# Nanobody variants against the kinase RsbW

The target is the serine/threonine-protein kinase RsbW from Marinovum: MEPVAKPRITAHRISLNTRTGGLAVRNLLGEAMVALADWGHPAEARSAVELVLAEALNNVVEHGYGFREGGPLGLEMELTAETLTCTITDHGRPFPDEALPEGRAASLEGPTAELPEGGFGWHLIRQMTSDLHYQRNDGRSKLTLHFSVV

The starting nanobody, numbered sequentially along its chain: DVQLVESGGGLVQPGGSLRLSCAASGFTFSNYVMGWFRQAPGKEREFIGAIYLAVGVTFYAVSVKGRFTISRDNSKNTLYLQMNSLRPEDTAVYYCAARDGFFIRFSGSYDYWGQGTLVTVSS

Predicted starting complex, target first:
């Protein structure tokens, strides 16, 4: 009798999709937070995740779509024992210079004294995530955010 | 209604210290991003620093980094600005401001502003 090819792995995942406009993106984030709570993710860690996702989603709404309505937006989340992975997809404008968030040639970081009054969200995202990945293909942006569970 | 009231301004000698307070009401304090700004006569408003209250992460302008510290007391819904090693160029009206950190917004600017408190650094 052959052993099982893979160990049984339990992972929590959800895929949420909406279009920009009205309360739609806010409601999508709310659904994501309910899912994290149902999965047993700790309350303190959920607050940090919610704040980071709000800043990332605000970037899509404001800079990706310029506050236009009807822009497609997706959020996928997968929770494992060690990592929460969140992936935001959109069809808006790419990040400036199509730069990877990890600080390659087109850094999203500047001197703190020169940051705009409301422009701290990207710095928060970098401080609160363990890793960031950005992909742009065929008019679609995909931002992947990793949070350490342990 | 959201209200922000600054206090603690006054006259202080160069090299001295002063602590400003910003009492906040009308919202759930921990949901907000709060900032300190200042404006000297005839100059544009200058960013000093901000805090994401939900997570305690702070950011400072280079001009004040290492001298100024933002803190909070959640039980009193109060934001503080501790100012050390004060210089004559720190003379300004100091304002606190707030925006919701969890709300998906149509604008990145701060929604609420206090009336300001005057700080004068002079011998």
């Amino acid at each position: 009798m052959e052993p099982v090819a893979k160990p049984r792995i339990t992972a929590h995942r959800i895929s949420l999709n909406t279009r920009t406009g009205g309360l739609a993106v806010r409601n999508l984030l709310g659904e994501a937070m309910v899912a994290l709570a149902d999965w047993g993710h700790p309350a303190e860690a959920r607050s940090a995740v919610e704040l980071v996702l709000a800043e990332a989603l605000n970037n899509v709404v404001e800079h990706g779509y310029g506050f236009r309505e009807g822009g497609p937006l997706g959020l996928e989340m997968e929770l494992t024992a060690e990592t929460l992975t969140c992936t935001i997809t959109d069809h808006g404008r790419p990040f400036p210079d199509e730069a990877l968030p990890e600080g390659r040639a087109a850094s999203l970081e500047g001197p703190t004294a020169e940051l705009p009054e409301g422009g701290f969200g990207w710095h928060l995202i970098r401080q609160m995530t363990s890793d960031l990945h950005y992909q742009r293909n065929d008019g679609r942006s995909k931002l992947t955010l990793h949070f350490s569970v342990v | 209604d959201v209200q922000l009231v600054e206090s603690g301004g006054g006259l202080v000698q160069p090299g001295g210290s002063l602590r400003l307070s910003c009492a906040a009401s009308g919202f759930t304090f921990s949901n907000y991003v709060m900032g300190w700004f200042r404006q000297a006569p005839g100059k544009e408003r200058e960013f000093i620093g901000a805090i994401y209250l939900a997570v305690g992460v702070t950011f400072y302008a280079v001009s004040v980094k290492g001298r100024f510290t933002i803190s909070r007391d959640n039980s009193k819904n109060t934001l503080y600005l501790q100012m050390n090693s004060l210089r004559p160029e720190d003379t300004a009206v100091y304002y606190c401001a707030a925006r919701d950190g969890f709300f998906i917004r149509f604008s990145g600017s701060y929604d609420y502003w206090g009336q300001g408190t005057l700080v004068t650094v002079s011998s």

All structures and binding effects here are computed predictions, and none has been measured.

1. Is predicted binding worse or better with A54R+I104H? Far better. In the binder's CDR2, A54 only grazes target L51, whereas arginine lies against S47 and L51, hydrogen-bonds to S47 and forms a salt bridge with E50. In CDR3, I104 rests on target V25, R26, A54 and N58, while histidine just brushes E55 and N58. The pose shifts, and a backbone hydrogen bond to target N58 passes from binder R105 to F102. The new charge pair looks useful, but neither edit can take the credit alone. This mutant becomes the working design.

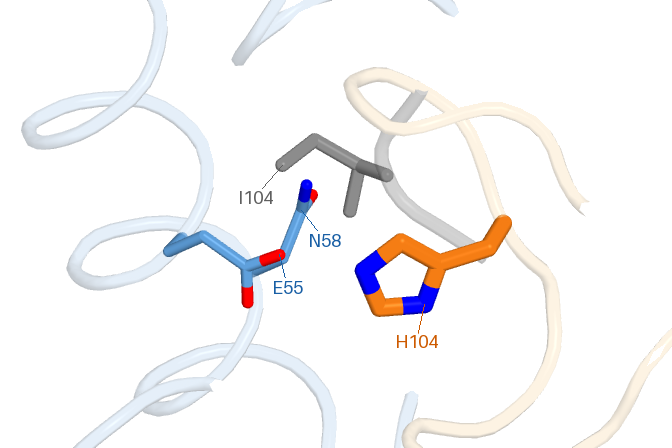
I104H near target E55 and N58, with the old binder laid onto the new pose, the old side chain gray, the new one orange and the target's residues blue. These views use one predicted model apiece and draw its polar contacts as dashes; only those that persist from model to model count as bonds in the text.

2. Is V55T+F59K a gain, a loss or a wash? A large predicted loss. In the working design's CDR2, V55 sits against target A48, L51 and M128, and F59 against F120 and H123. The mutant cannot be placed on the target with confidence, so its contacts are unknown. A hydroxyl and a charge plausibly suit these mostly greasy surfaces poorly, and neither edit is kept.

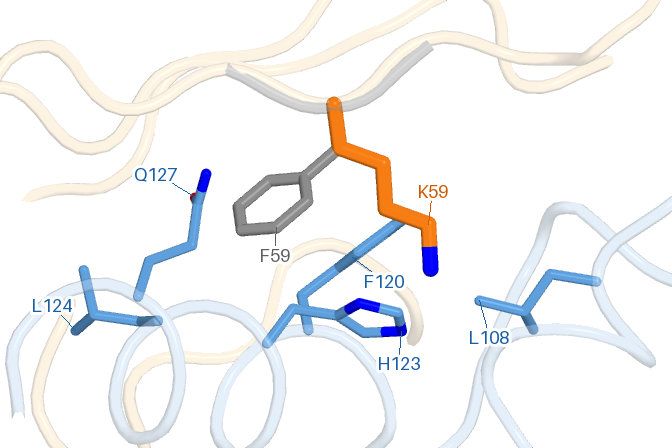
F59K laid onto the earlier design's pose, near target F120, H123 and L124.

3. Does Y52L+R105G hurt or help binding? It is predicted to hurt badly. The binder's Y52, in CDR2, contacts target L51 and L124 and hydrogen-bonds to E55 and the backbone of F120 and G121. Its R105, in CDR3, hardly reaches target F67. No reliable pose emerges, and the pair is dropped. Leucine cannot supply tyrosine's hydrogen bonds, and glycine may also loosen CDR3.

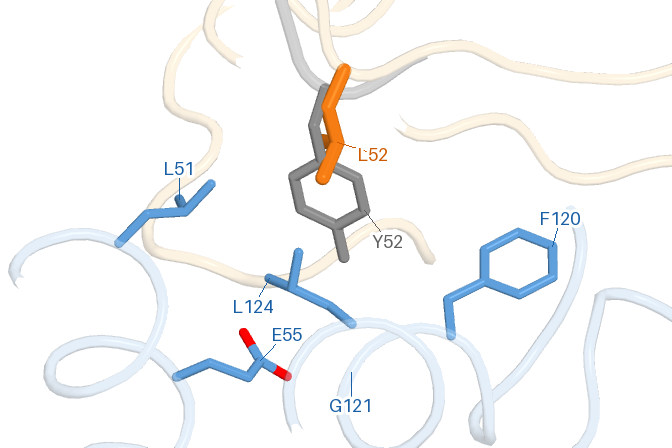
Y52L with target L51, E55, F120, G121 and L124.

4. True or false: H104I makes the nanobody a weaker binder? True, it is predicted to become much weaker. Binder H104 has only glancing contact with target E55 and N58, yet restoring isoleucine leaves no dependable pose. The contacts do not explain so large an effect. With the rest of the sequence as it stands, histidine is preferred, and it stays.

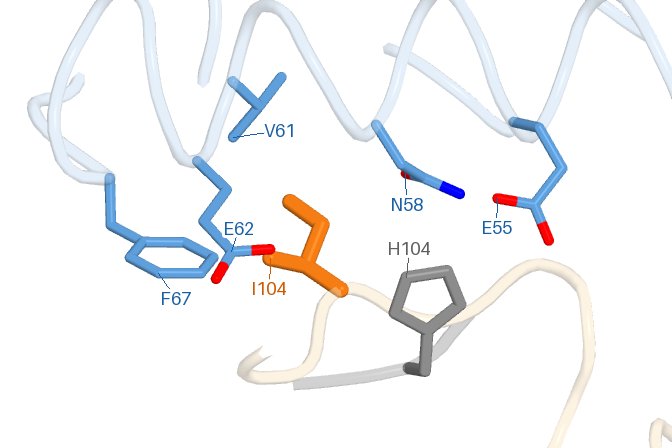
H104I laid onto the earlier design's pose, near target E55, N58, V61, E62 and F67.

5. Does the Y52N mutant gain or lose affinity? It loses a great deal of predicted affinity. This edit isolates the binder's tyrosine, and without it the complex has no trustworthy arrangement. Asparagine can form hydrogen bonds, but it is probably too short to reach target E55 while also covering L51 and L124, as the ring does. The working design keeps Y52.

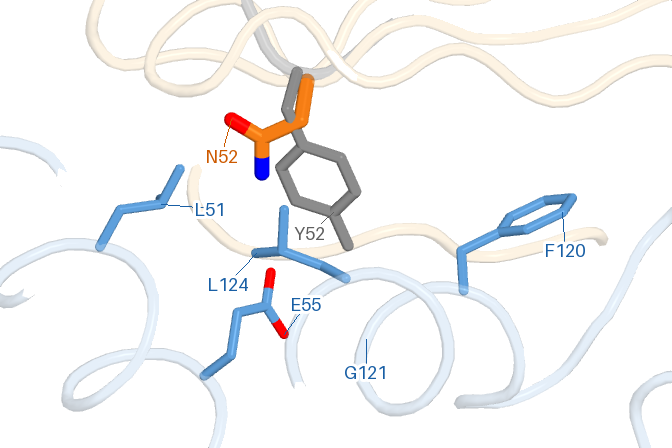
Y52N laid onto the earlier design's pose, near target L51, E55, F120 and L124.

6. Is binding worse or better with Y52H+V55I? Far worse, by prediction, so both edits are set aside. Histidine keeps a ring at binder position 52 but lacks the hydroxyl that reaches target E55. Isoleucine adds bulk where binder V55 already meets target A48, L51 and M128. The mutant's placement is uncertain. Given Y52N, losing tyrosine may be explanation enough, which leaves isoleucine unjudged.

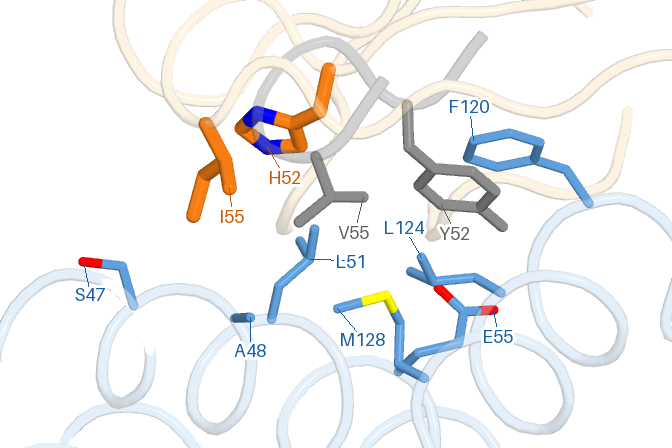
Y52H+V55I with target A48, L51, E55, L124 and M128.

7. A quick check on F106P: gain, loss or wash? A predicted wash. In CDR3, F106 leans on target F67, while proline only skims E62. Elsewhere, binder H104 settles against target N58, and binder S107 against target E117. These contacts may offset the missing ring, or the ring may contribute little. The working design retains F106.

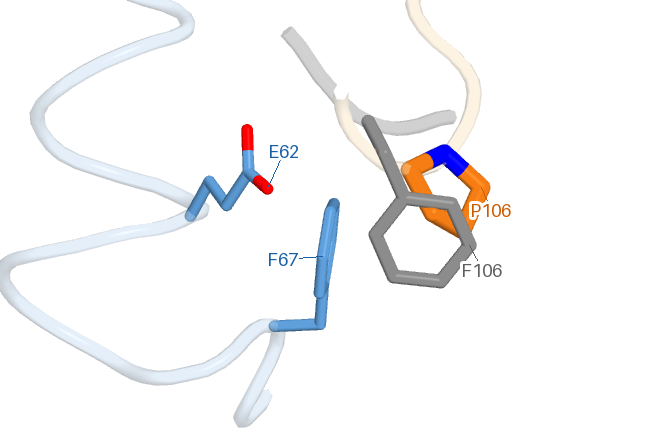
F106P with target E62 and F67.

8. Would you say Y52N+F106K hurts or helps? It hurts modelled binding severely. The binder gives up both the tyrosine that bonds to target E55 and the phenylalanine beside target F67, and no convincing pose remains. Since Y52N alone already does great damage, we learn little about lysine at position 106. Neither edit goes forward.

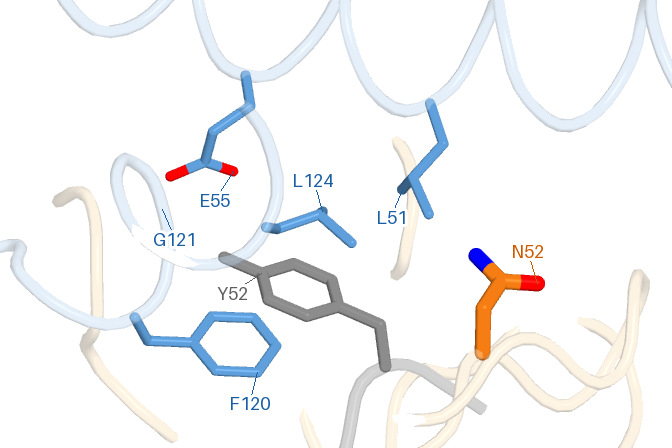
Y52N with target L51, E55, F120, G121 and L124.

9. True or false: V57N+F59Y weakens binding? True, predicted binding falls sharply. In CDR2, V57 touches target L124, and F59 lies on target F120 and H123. The mutant cannot be positioned reliably and is discarded. A polar amide seems a poor partner for leucine, though the hydroxyl added at binder position 59 could also matter in this setting.

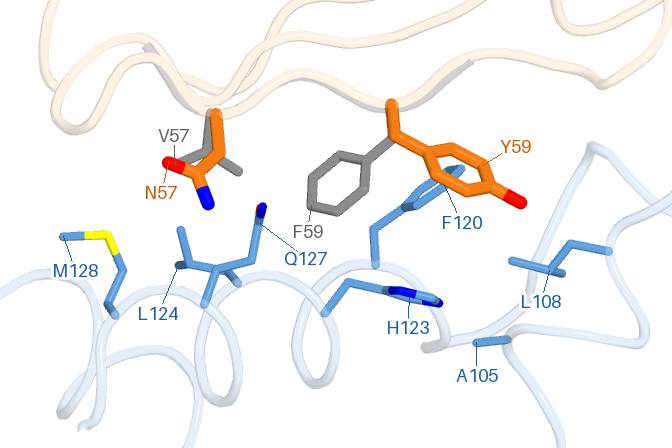
V57N+F59Y laid onto the earlier design's pose, near target F120, H123, L124 and Q127.

10. Does R54K+S107Y gain or lose affinity? It is predicted to lose affinity. Lysine at binder position 54 still touches target S47, but lacks arginine's hydrogen bonds there, its contact with L51 and its salt bridge to E50. In CDR3, S107 grazes target E62, E117 and G118, and tyrosine grazes only E62. Positive charge alone seems not to replace arginine's branched head, although the tyrosine may share the blame. The working design stands.

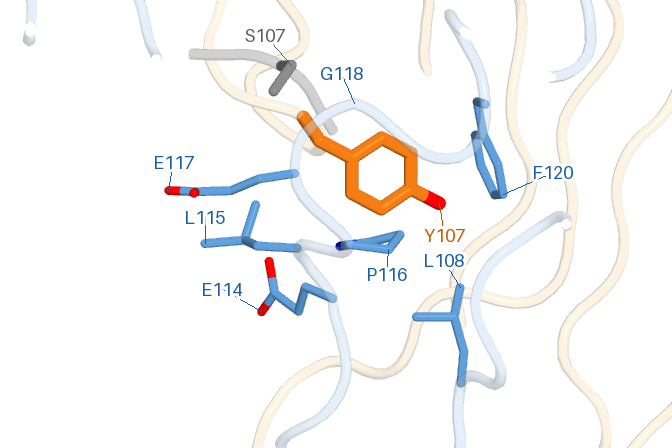
S107Y with target L115, P116, E117, G118 and F120.

11. Is binding worse or better with G101V? Better, in the prediction. The CDR3 glycine scarcely meets target L51, A54 and E55, whereas valine presses against L51 and E55 and hydrogen-bonds through its backbone to N58. The pose shifts, and binder F102 gives up its own bond to N58 while reaching target L29. A small branched side chain probably fills spare room against the helix and may steady the loop. G101V joins the working design.

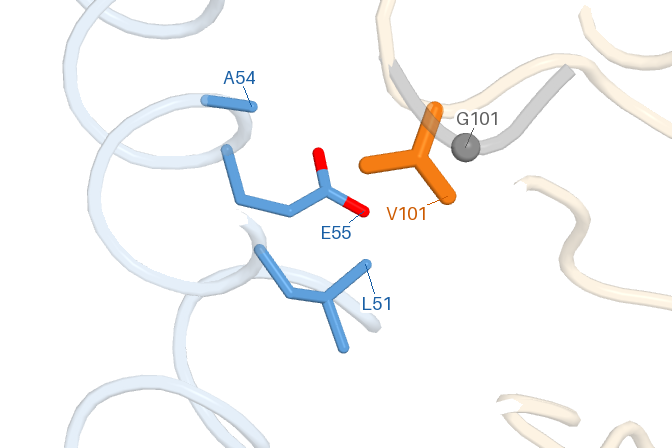
G101V with target L51, A54 and E55.

12. What about F102Y+H104R: gain, loss or wash? A predicted loss. Binder F102 covers target L29, E50, L51 and A54, and tyrosine keeps only E50 and A54. Binder H104 by now touches target N58 and bonds to E62. Arginine there forms salt bridges with target E55 and E62, hydrogen-bonds to N58 and N59, and reaches F67. However, binder R54 loses its hydrogen bonds to target S47, and binder Y52 its bond to target G121. The new polar network apparently fails to repay these losses, so the mutant is left behind.

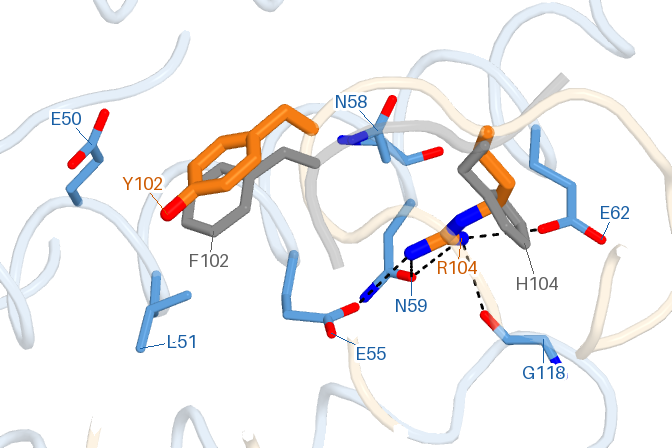
F102Y+H104R with target E50, L51, E55, N58, N59 and E62.

13. Does F59Y+H104I hurt or help? It helps predicted binding. Binder Y59 leaves target H123, keeps F120, and adds contact with A105 and a hydrogen bond to the backbone of A106. Binder I104 trades histidine's bond to target E62 for a seat among V25, N58, V61 and F67. The binder's V33 meets target F120, its T58 backbone bonds to target H123, and its R105 takes over from V101 in bonding to target N58. Both edits are carried forward, although each appeared earlier in a losing mutant. Perhaps the pose that comes with V101 accommodates them, or they depend on each other.

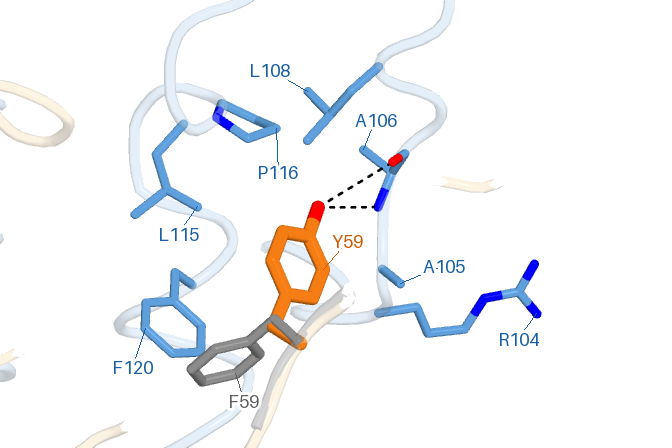
F59Y with target A105, A106, L108 and F120.

14. True or false: F106H makes the nanobody a weaker binder? False, its predicted binding barely shifts. Histidine rests against target F67 just as phenylalanine does. Together with the proline result, this suggests that binder position 106 is fairly tolerant. With no clear gain, F106 remains.

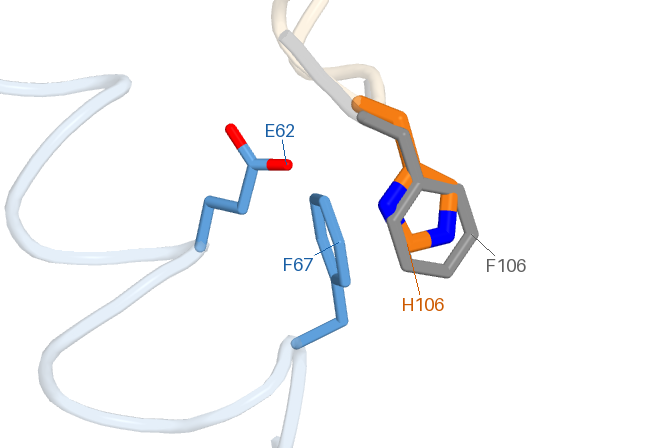
F106H with target E62 and F67.

15. Does T58Y+V101M gain or lose affinity? It loses computed affinity by a wide margin. In CDR2, the backbone bond from T58 to target H123 disappears, and tyrosine finds no lasting partner. Methionine still contacts target L51 and E55, but the pose moves. Binder F47 and Y59 gain hydrogen bonds, while binder V33 and A50 come off target F120, and binder V57 off target Q127. Either larger side chain could be pushing the nanobody out of place, and neither is kept.

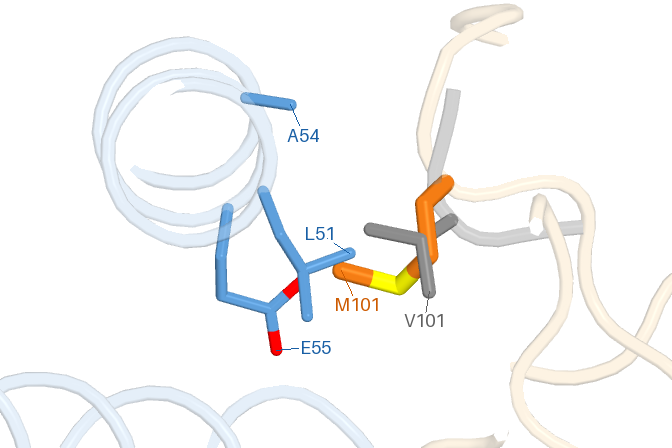
V101M with target L51, A54 and E55.

16. Is binding worse or better with Y52L+V57W? It is expected to be far worse. Binder Y52 spans target L51, E55, F120 and L124, and binder V57 fits against target L124 and Q127. The mutant yields no credible pose and is dropped. Leucine removes the hydrogen bond to E55, and tryptophan may crowd the helix, though their effects cannot be separated.

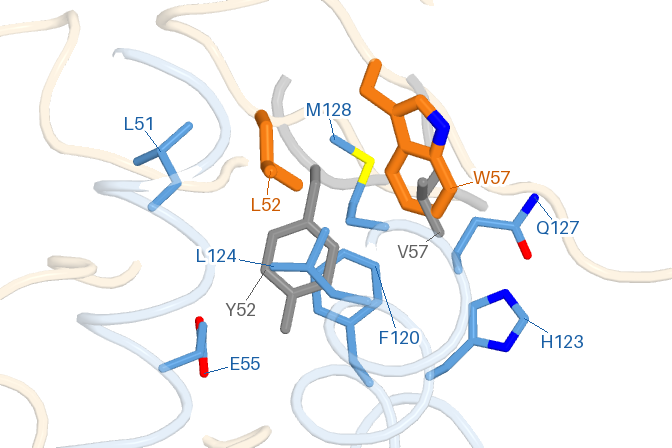
Y52L+V57W with target L51, E55, F120, L124 and Q127.

The best design overall is mutant 13, which differs from the start by A54R+F59Y+G101V and is predicted to bind far better, with a confidently modelled interface: DVQLVESGGGLVQPGGSLRLSCAASGFTFSNYVMGWFRQAPGKEREFIGAIYLRVGVTYYAVSVKGRFTISRDNSKNTLYLQMNSLRPEDTAVYYCAARDVFFIRFSGSYDYWGQGTLVTVSS

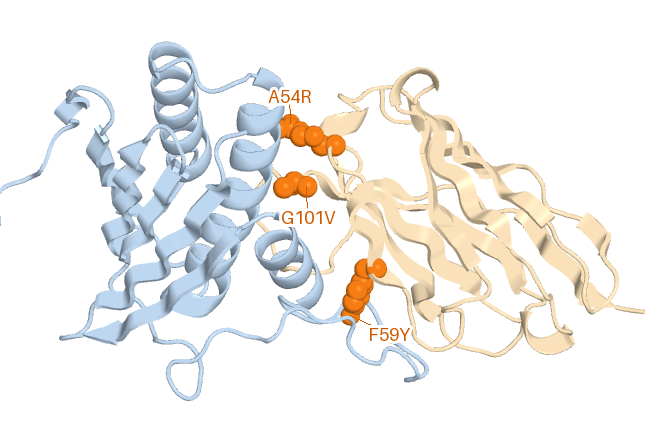
The whole final complex, with the target pale blue, the binder pale orange and the side chains that differ from the start as orange spheres.

So what does this target want from a binder? The predictions favor hydrophobic cover over target L51, F120 and L124, with polar partners for the acidic residues nearby. In the binder's CDR2, that means tyrosine at 52, bonded to target E55, and arginine at 54, facing target S47 and E50. The best design also has compact valines at 55 and 57, threonine at 58, and a tyrosine at 59 that reaches the target's loop backbone.

In CDR3, the predictions favor valine over glycine at 101, alongside phenylalanine at 102. Isoleucine at 104 suits the patch around target V25, V61 and F67 when binder V101 and Y59 are present, while histidine does better without them. Binder R99 pairs with target E55 but is untested, and position 106 appears forgiving.

Above all, the predictions argue against replacing binder Y52, since every mutant lacking it fares far worse. Paired edits also caution, less directly, against polar side chains at 55 and 57, lysine at 54 or 59, extra bulk at 57, 58 or 101, and trading hydrophobic contact at 102 for salt bridges at 104.